Designing a minibinder against toxin RelG

The target is toxin RelG: MYKIIFTQRALKDWEKLSRENQNRIAKKLKEYAEEPLKYARKLINPKIGTYRFRIGDYRVIFDVNGENIVILRIGHRKEIYK

The starting minibinder is: SEEEELARRYRRLSRRYREFLPFPSELVLVTSRASNAVRDVLESRGSAEERERLARRARRALREFAEELRRQMRERAEAQQ

Structure prediction before any mutation:
């Protein structure tokens, strides 16, 4: 069972999201944490993180460390890779 | 006023929460719910019934925030023993 933890930067990203997007993303994170590699895509030559989840137009960039899913960034697909 | 007390309670909890790096997702979620519930109370211009409903929701959300914060603090204290 994976635990989900947020970095300081991920928390800042999270706090900027609308209530609607926070609810949508939280629901999917709970579902994806049961089988994270089933839903994740590995990033090619990334500046940040190893994996991403896709939730609509939003992306959640994360690493896996032991039994922890470490959320690094959360943002819109057009903005998060910059 | 009750609205001001709810806001003060949130700020007290939030100070403790922000020292809790890294942030367990369970704590992030209860914090967000409490923040939204308190904001709804402070921004309400509805009927007395609607304002009372929002206050009940904020009190519940703040209780859940406090309970989860206490749980996480206890877990960290035990891990250091």
């Amino acid at each position: 069972m994976y635990k989900i933890i947020f970095t300081q930067r991920a928390l800042k990203d999270w706090e900027k999201l609308s209530r609607e997007n926070q609810n949508r993303i939280a629901k999917k994170l709970k579902e994806y944490a049961e089988e994270p590699l089933k839903y994740a895509r590995k990033l090619i030559n990334p500046k940040i993180g190893t994996y991403r989840f896709r939730i609509g137009d939003y992306r959640v960039i994360f690493d896996v460390n032991g039994e922890n899913i470490v959320i690094l960034r959360i943002g819109h697909r057009k903005e998060i890779y910059k | 006023s009750e609205e001001e007390e709810l806001a003060r309670r949130y700020r007290r909890l939030s100070r403790r929460y922000r020292e809790f790096l890294p942030f367990p997702s369970e704590l992030v979620l209860v914090t967000s719910r409490a923040s939204n519930a308190v904001r709804d109370v402070l921004e309400s211009r509805g009927s007395a019934e609607e304002r009372e409903r929002l206050a009940r929701r904020a009190r519940r959300a703040l209780r859940e925030f406090a309970e989860e914060l206490r749980r996480q603090m206890r877990e960290r204290a035990e891990a250091q023993q």

Every structure and binding outcome here is a computer prediction, and none has been measured.

Would R18N+N36Q hurt how this binder sticks to the target? Yes, it is predicted to hurt badly. Arg18, in the binder's first helix, forms a salt bridge with the target's Glu15, while Asn36, in its second helix, rests against the target's Arg19. The variant has no reliable docked position. Losing the charge pair may matter, but the two mutations cannot be separated, and the starting sequence remains the working design.

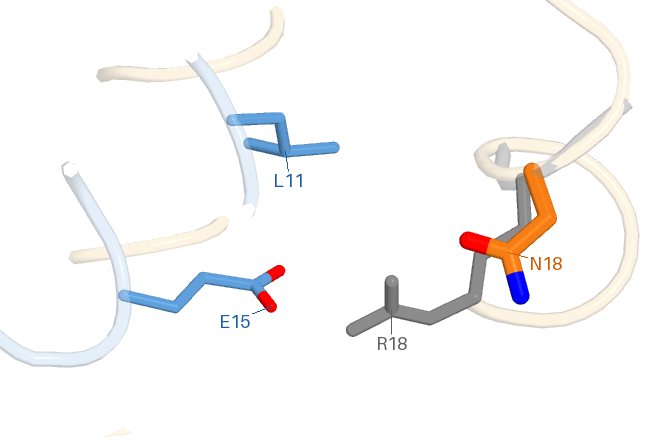
R18N near the target's Leu11 and Glu15, with the variant laid onto the earlier pose, the old side chain gray, the new one orange and target residues blue. Here and below, any dashes link polar atoms that lie close in one sampled model; some don't hold up in repeat predictions, and the text doesn't count them.

What does L29Y+N36H do to the strength of the complex? It is predicted to strengthen it. In the second helix, the binder's Leu29 lies against the target's Trp14 and Ala26, and the larger tyrosine also reaches Lys30. His36 keeps the contact with the target's Arg19 and adds a hydrogen bond to Gln22. Either gain could be responsible, and both mutations enter the working design.

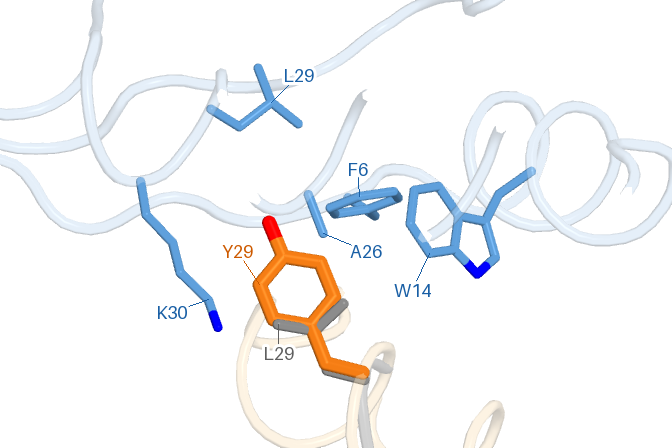
L29Y among the target's Phe6, Trp14, Ala26, Leu29 and Lys30.

What is the expected effect of L21P+F23R+S25I on binding? It is expected to diminish it greatly. In the binder's loop, proline loses Leu21's contact with the target's Gln8. Phe23 lies across the target's Phe6, Thr7, Gln8 and Leu11; arginine keeps the backbone hydrogen bond to Phe6 and bonds to Gln8, but packs only against Leu11. Ile25 reaches the target's Ala26 and Leu29, while the binder's Tyr17 loses the target's Leu11. Reduced packing around the loop is a plausible cause, and the variant is dropped.

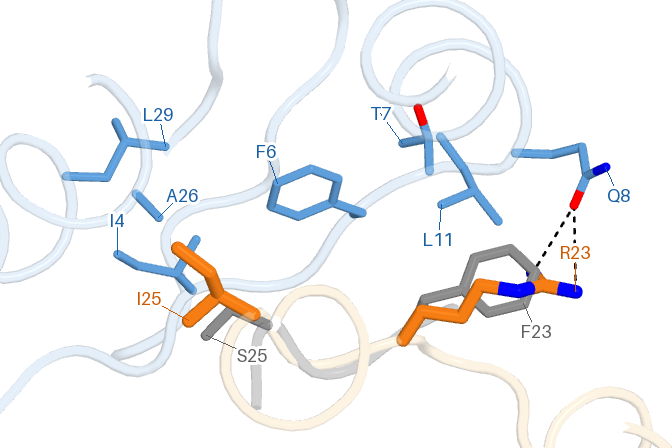
F23R and S25I beside the target's Ile4, Phe6, Gln8, Leu11 and Leu29.

Would the S32G variant hurt the binder's grip? Yes, the modelled grip is much weaker. Ser32, in the second helix, hydrogen-bonds to the target's Trp14, whereas glycine only grazes Trp14 and Gln22. The missing hydroxyl may be costly in this setting, as may glycine's flexibility within a helix. Serine stays.

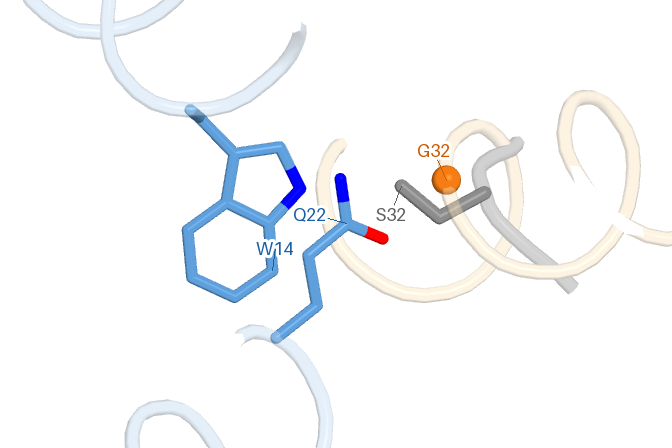
S32G beside the target's Trp14 and Gln22.

In what direction, if any, would P24F+S25N+Y29F move binding? Sharply downward, the prediction says. The binder's Pro24 skims the target's Ile4 and Ile5 from the loop, Ser25 hydrogen-bonds to the backbone of Ile4, and Tyr29 covers Trp14, Ala26 and Lys30. The variant finds no dependable pose, so there are no new contacts to compare. Proline may help shape the loop, but this step cannot assign blame, and none of the mutations is kept.

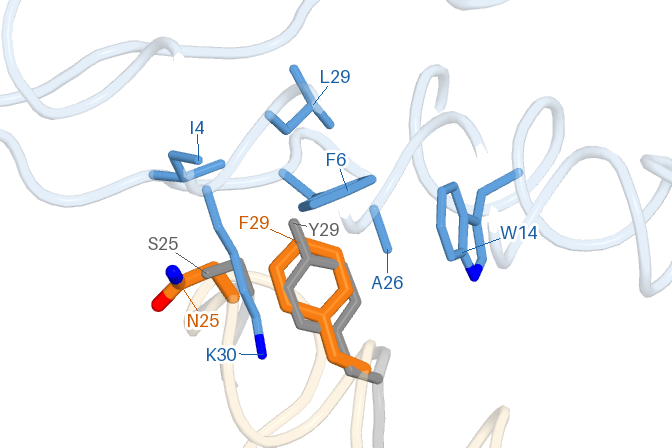
Y29F and S25N near the target's Ile4, Phe6, Trp14, Ala26 and Lys30.

Would S25I alone hurt how the binder sticks? No, the prediction shows no real effect. At the start of the second helix, isoleucine gives up serine's side-chain hydrogen bond to the target's Ile4 but keeps the one between backbones. It still packs against Ile4 and Phe6 and adds the target's Leu29, while the binder's Tyr29 slips off Trp14 and Lys30. Gains and losses seem to cancel, and the working design is unchanged.

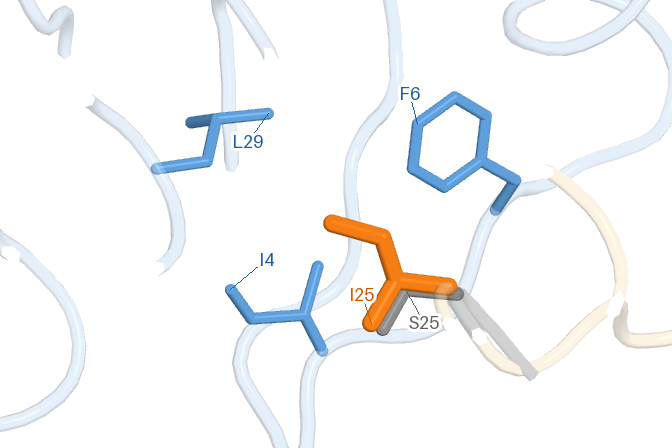
S25I against the target's Ile4, Phe6 and Leu29.

What does P22E+S25I+S35M do to the strength of the complex? The model has it growing stronger. Glu22 leans on the target's Ile5, as the loop's proline did, and Ile25 again sits against the hydrophobic Ile4, Phe6 and Leu29. Position 35, in the second helix, has no lasting contact as serine or methionine. The binder's Pro24 settles onto Ile5, while packing against Thr7, Gln8 and Trp14 thins. Methionine may steady the helix, but the contacts single out no cause. All three mutations are carried forward.

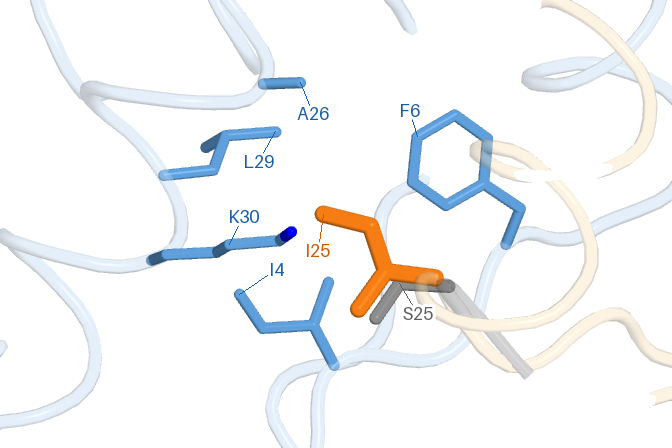
S25I with the target's Ile4, Phe6, Ala26, Leu29 and Lys30.

What effect on binding should we expect from L21I+E22Q+F23Y? Essentially none is expected. These conservative loop mutations leave position 21 brushing the target and position 22 on its Ile5. Tyr23 loses phenylalanine's packing against the target's Phe6 but retains that backbone hydrogen bond and still covers Gln8 and Leu11. Another aromatic ring seems acceptable here, though the variant is not adopted.

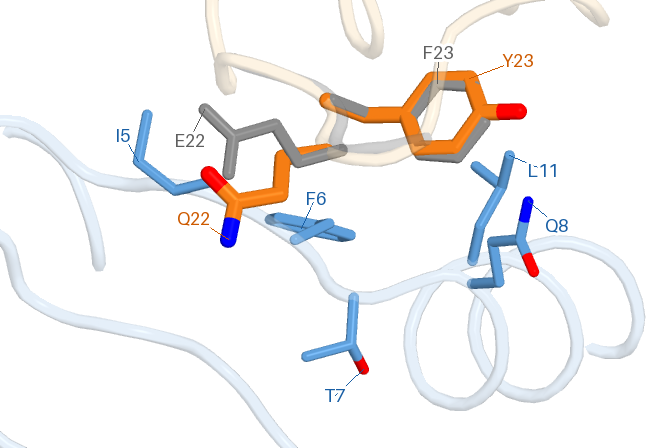
F23Y and E22Q along the target's Ile5, Phe6, Thr7, Gln8 and Leu11.

Would H36S loosen the binder's grip? Yes, it is predicted to loosen it greatly. Serine still touches the target's Arg19, but histidine's hydrogen bond to Gln22 disappears, presumably because the shorter side chain cannot reach. This single mutation shows that His36 matters to the working design, which keeps it.

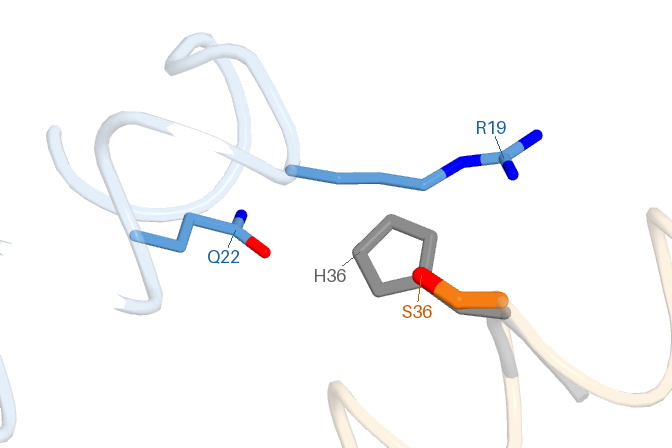
H36S near the target's Arg19 and Gln22.

Which way, if either, would E26D move binding? Predicted binding stays put. Glu26, in the binder's second helix, has no stable partner on the target. Aspartate forms a salt bridge with the target's Lys30, and the binder's Ile25 gains contact with Ala26 and Lys30. Why this brings no benefit is unclear, although exposed charge pairs often yield little because water competes for them. Glutamate remains.

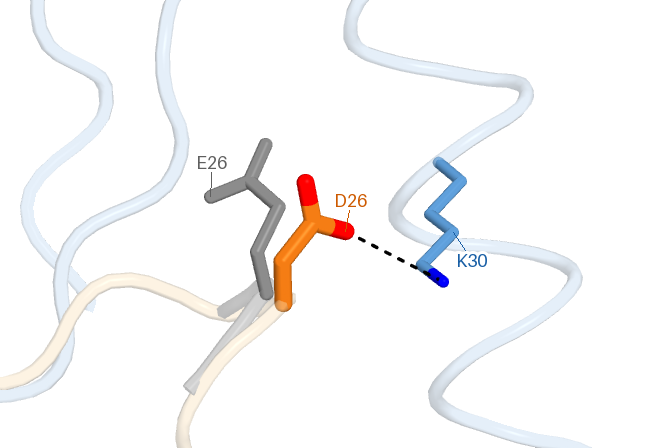
E26D beside the target's Lys30.

Would F23R+S32G+E78A hurt how the binder sticks? Yes, severely, according to the prediction. The binder docks differently: Arg23 has none of phenylalanine's hold on the target's Phe6, Gln8 and Leu11, and Gly32 leaves Trp14 to graze Thr50 and Asp63. Position 78, in the third helix, is out of contact either way. Changing two interface residues together probably undoes the original fit, and the variant is set aside.

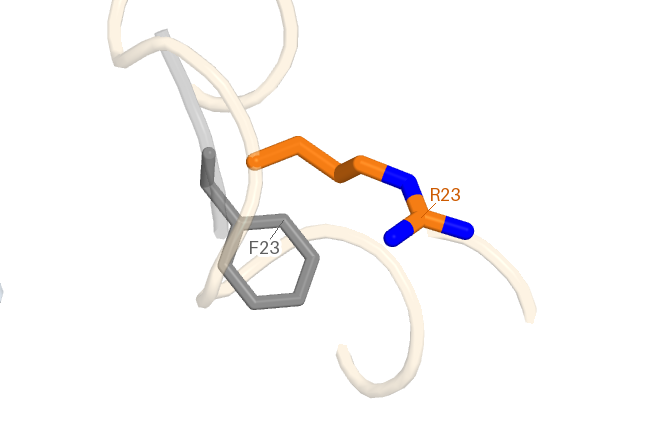
F23R with the old binder laid onto the new pose and no target residue close enough to draw.

What does Y29I do to the strength of the complex? It strengthens the modelled complex. By now the binder's Tyr29 packs only against the target's Ala26, and isoleucine does the same, so the contacts do not explain the gain. Perhaps a compact hydrophobic side chain fits better beside the Ile25 now present. Ile29 joins the working design.

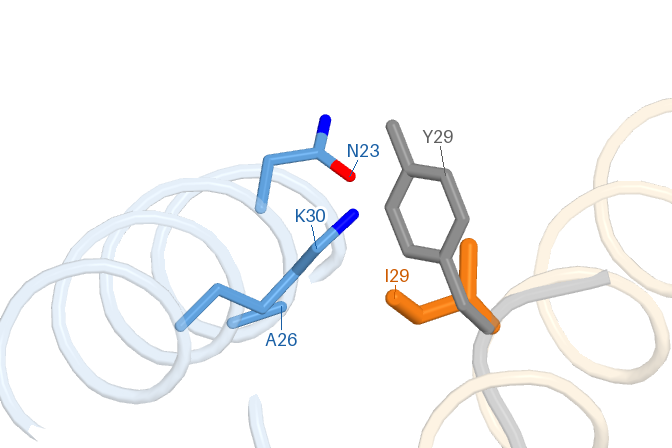
Y29I near the target's Asn23, Ala26 and Lys30.

What is the expected effect of F23R by itself? Binding is expected to fall steeply. Arginine preserves the backbone hydrogen bond to the target's Phe6 and the contact with Leu11, but no longer packs against Phe6 or Gln8. The binder's Tyr17 also loses Leu11, and its Arg18 loses the Glu15 salt bridge. A flexible, charged chain appears to be a poor substitute for a flat ring on this partly hydrophobic patch. Phe23 stays.

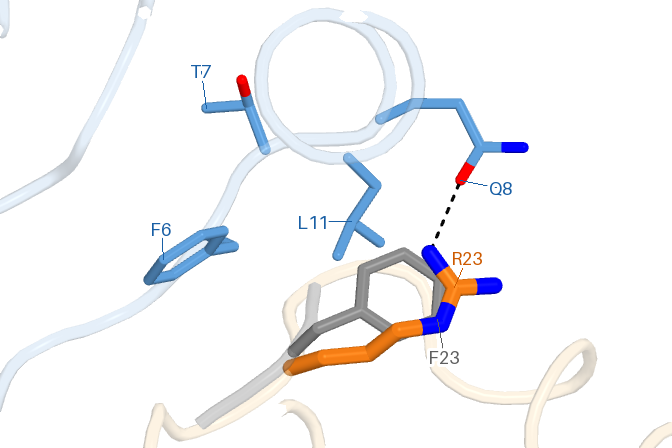
F23R facing the target's Phe6, Thr7, Gln8 and Leu11.

Would the L21P+F23R variant hurt the binder's grip? Yes, the computed grip is far weaker. The pose shifts, taking the loop away from the target's Gln8. Pro21 skims the target's Met1 and Glu34, while Arg23 packs against Met1, Ile4 and Ala33, bonds to the backbone of Tyr2 and pairs with Glu34. These new contacts evidently do not replace the original ones, and neither mutation is kept.

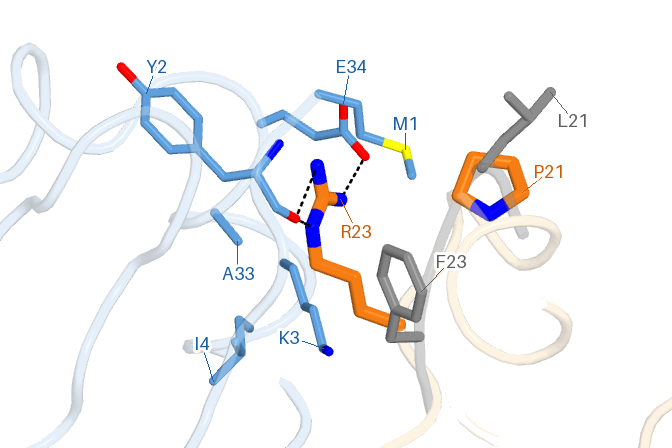
F23R and L21P near the target's Met1, Tyr2, Ile4, Ala33 and Glu34, with the old binder laid onto the new pose.

In what direction, if any, would T31V move binding? In no direction, by the prediction. Swapping a hydroxyl for a methyl group barely alters the shape of this second-helix residue, and neither version makes lasting contact with the target. The working design retains threonine.

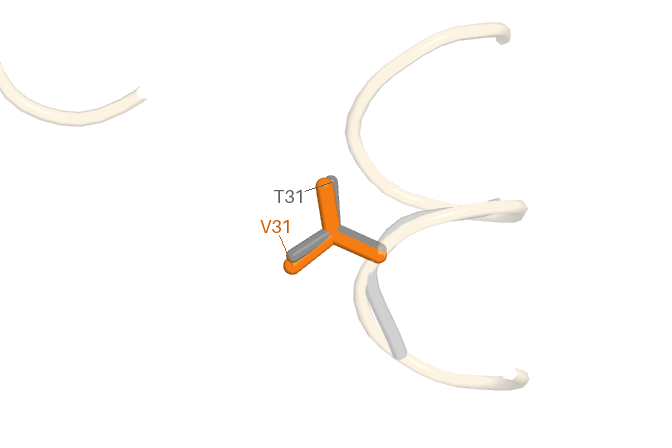
T31V, with no target residue close enough to draw.

Would F23R+V41A+Q80A hurt how the binder sticks? Yes, it is predicted to hurt a great deal. Positions 41 and 80, in the second and third helices, stay off the target. Arg23 hydrogen-bonds to the target's Gln8 and touches Leu11, but the ring's packing against Phe6 and Gln8 is gone, as is the binder's salt bridge to Glu15. This resembles F23R alone, with no rescue from the alanines, and the variant is discarded.

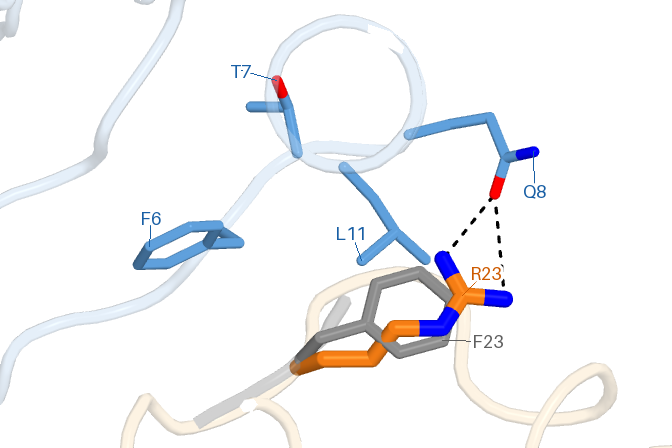
F23R alongside the target's Phe6, Thr7, Gln8 and Leu11.

What does F23R+T31V+S32G do to the strength of the complex? It greatly weakens the predicted complex. Arg23 packs against the target's Gln8 and Leu11 but not Phe6, Val31 stays out of contact, and Gly32 loses the hydrogen bond to Trp14. The binder's His36 gains bonds to the backbone of the target's Leu17 and Arg19, apparently too little to compensate. The working design stands.

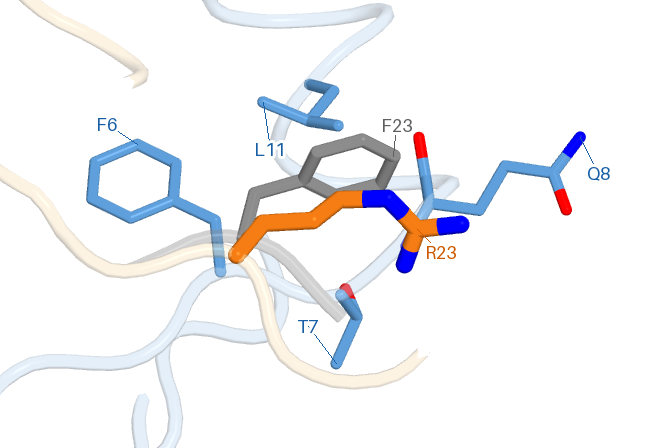
F23R near the target's Phe6, Thr7, Gln8 and Leu11.

What should Y17I+S32G do to binding? It is expected to have little effect. In the first helix, Ile17 only brushes the target's Leu11, where tyrosine packed, and Gly32 again loses the Trp14 bond. The binder also gives up its Glu15 salt bridge, Ile25's contact with Phe6 and His36's bond to Gln22. In exchange, the backbone of its Val28 bonds to Trp14, Met35 meets the target's Glu15, and His36 bonds to the backbone of the target's Leu17. This rearrangement may offset the losses, so the cost of glycine seems to depend on its surroundings. The pair is not adopted.

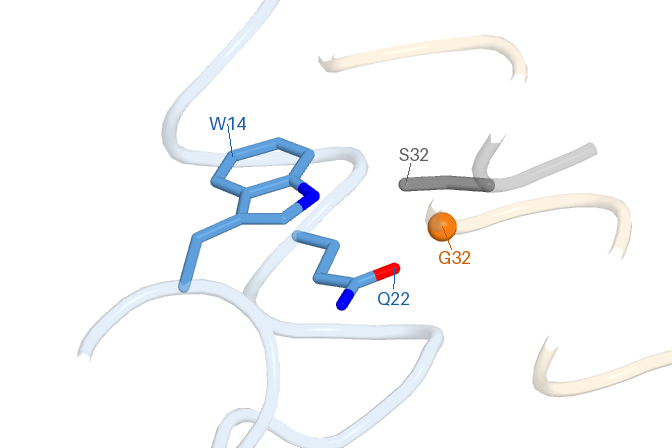
S32G next to the target's Trp14 and Gln22.

The best design overall is the one reached with Y29I. It differs from the start by P22E+S25I+L29I+S35M+N36H, has a confidently modelled interface and is predicted to bind far better.

Its sequence is: SEEEELARRYRRLSRRYREFLEFPIELVIVTSRAMHAVRDVLESRGSAEERERLARRARRALREFAEELRRQMRERAEAQQ

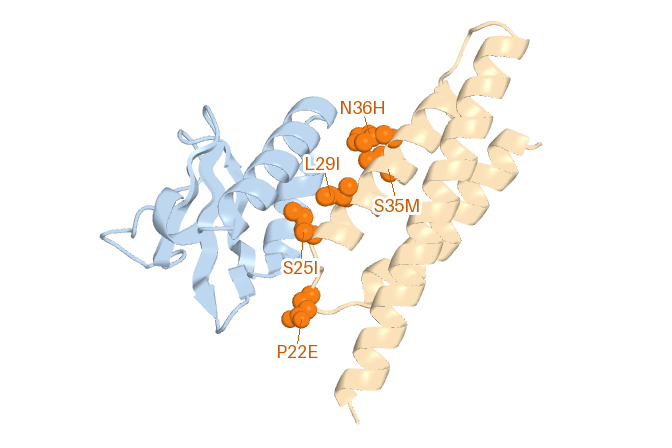
The whole final complex, with the target pale blue, the binder pale orange and side chains that differ from the start shown as orange spheres.

So what does RelG want from a binder? The predictions favor backbone hydrogen bonds from binder positions 23 and 25 to the target's strand at Phe6 and Ile4, surrounded by hydrophobic packing. Position 23 does best with an aromatic ring over Gln8 and Leu11. Ile25 suits the target's Ile4, Phe6 and Leu29, though it brings no gain alone. Val28, never varied, covers Phe6, Leu11 and Trp14, and at position 29 isoleucine is preferred to tyrosine against Ala26.

Farther along the second helix, the predictions favor polar side chains: Ser32 bonding to the target's Trp14, and His36 reaching Arg19 and Gln22. The binder's Arg18 and Asp40 pair with the target's Glu15 and Arg19, but neither is tested alone. The mutations to avoid are arginine at 23, which fares badly in every combination tried, serine at 36, and glycine at 32, which is tolerated only alongside Y17I.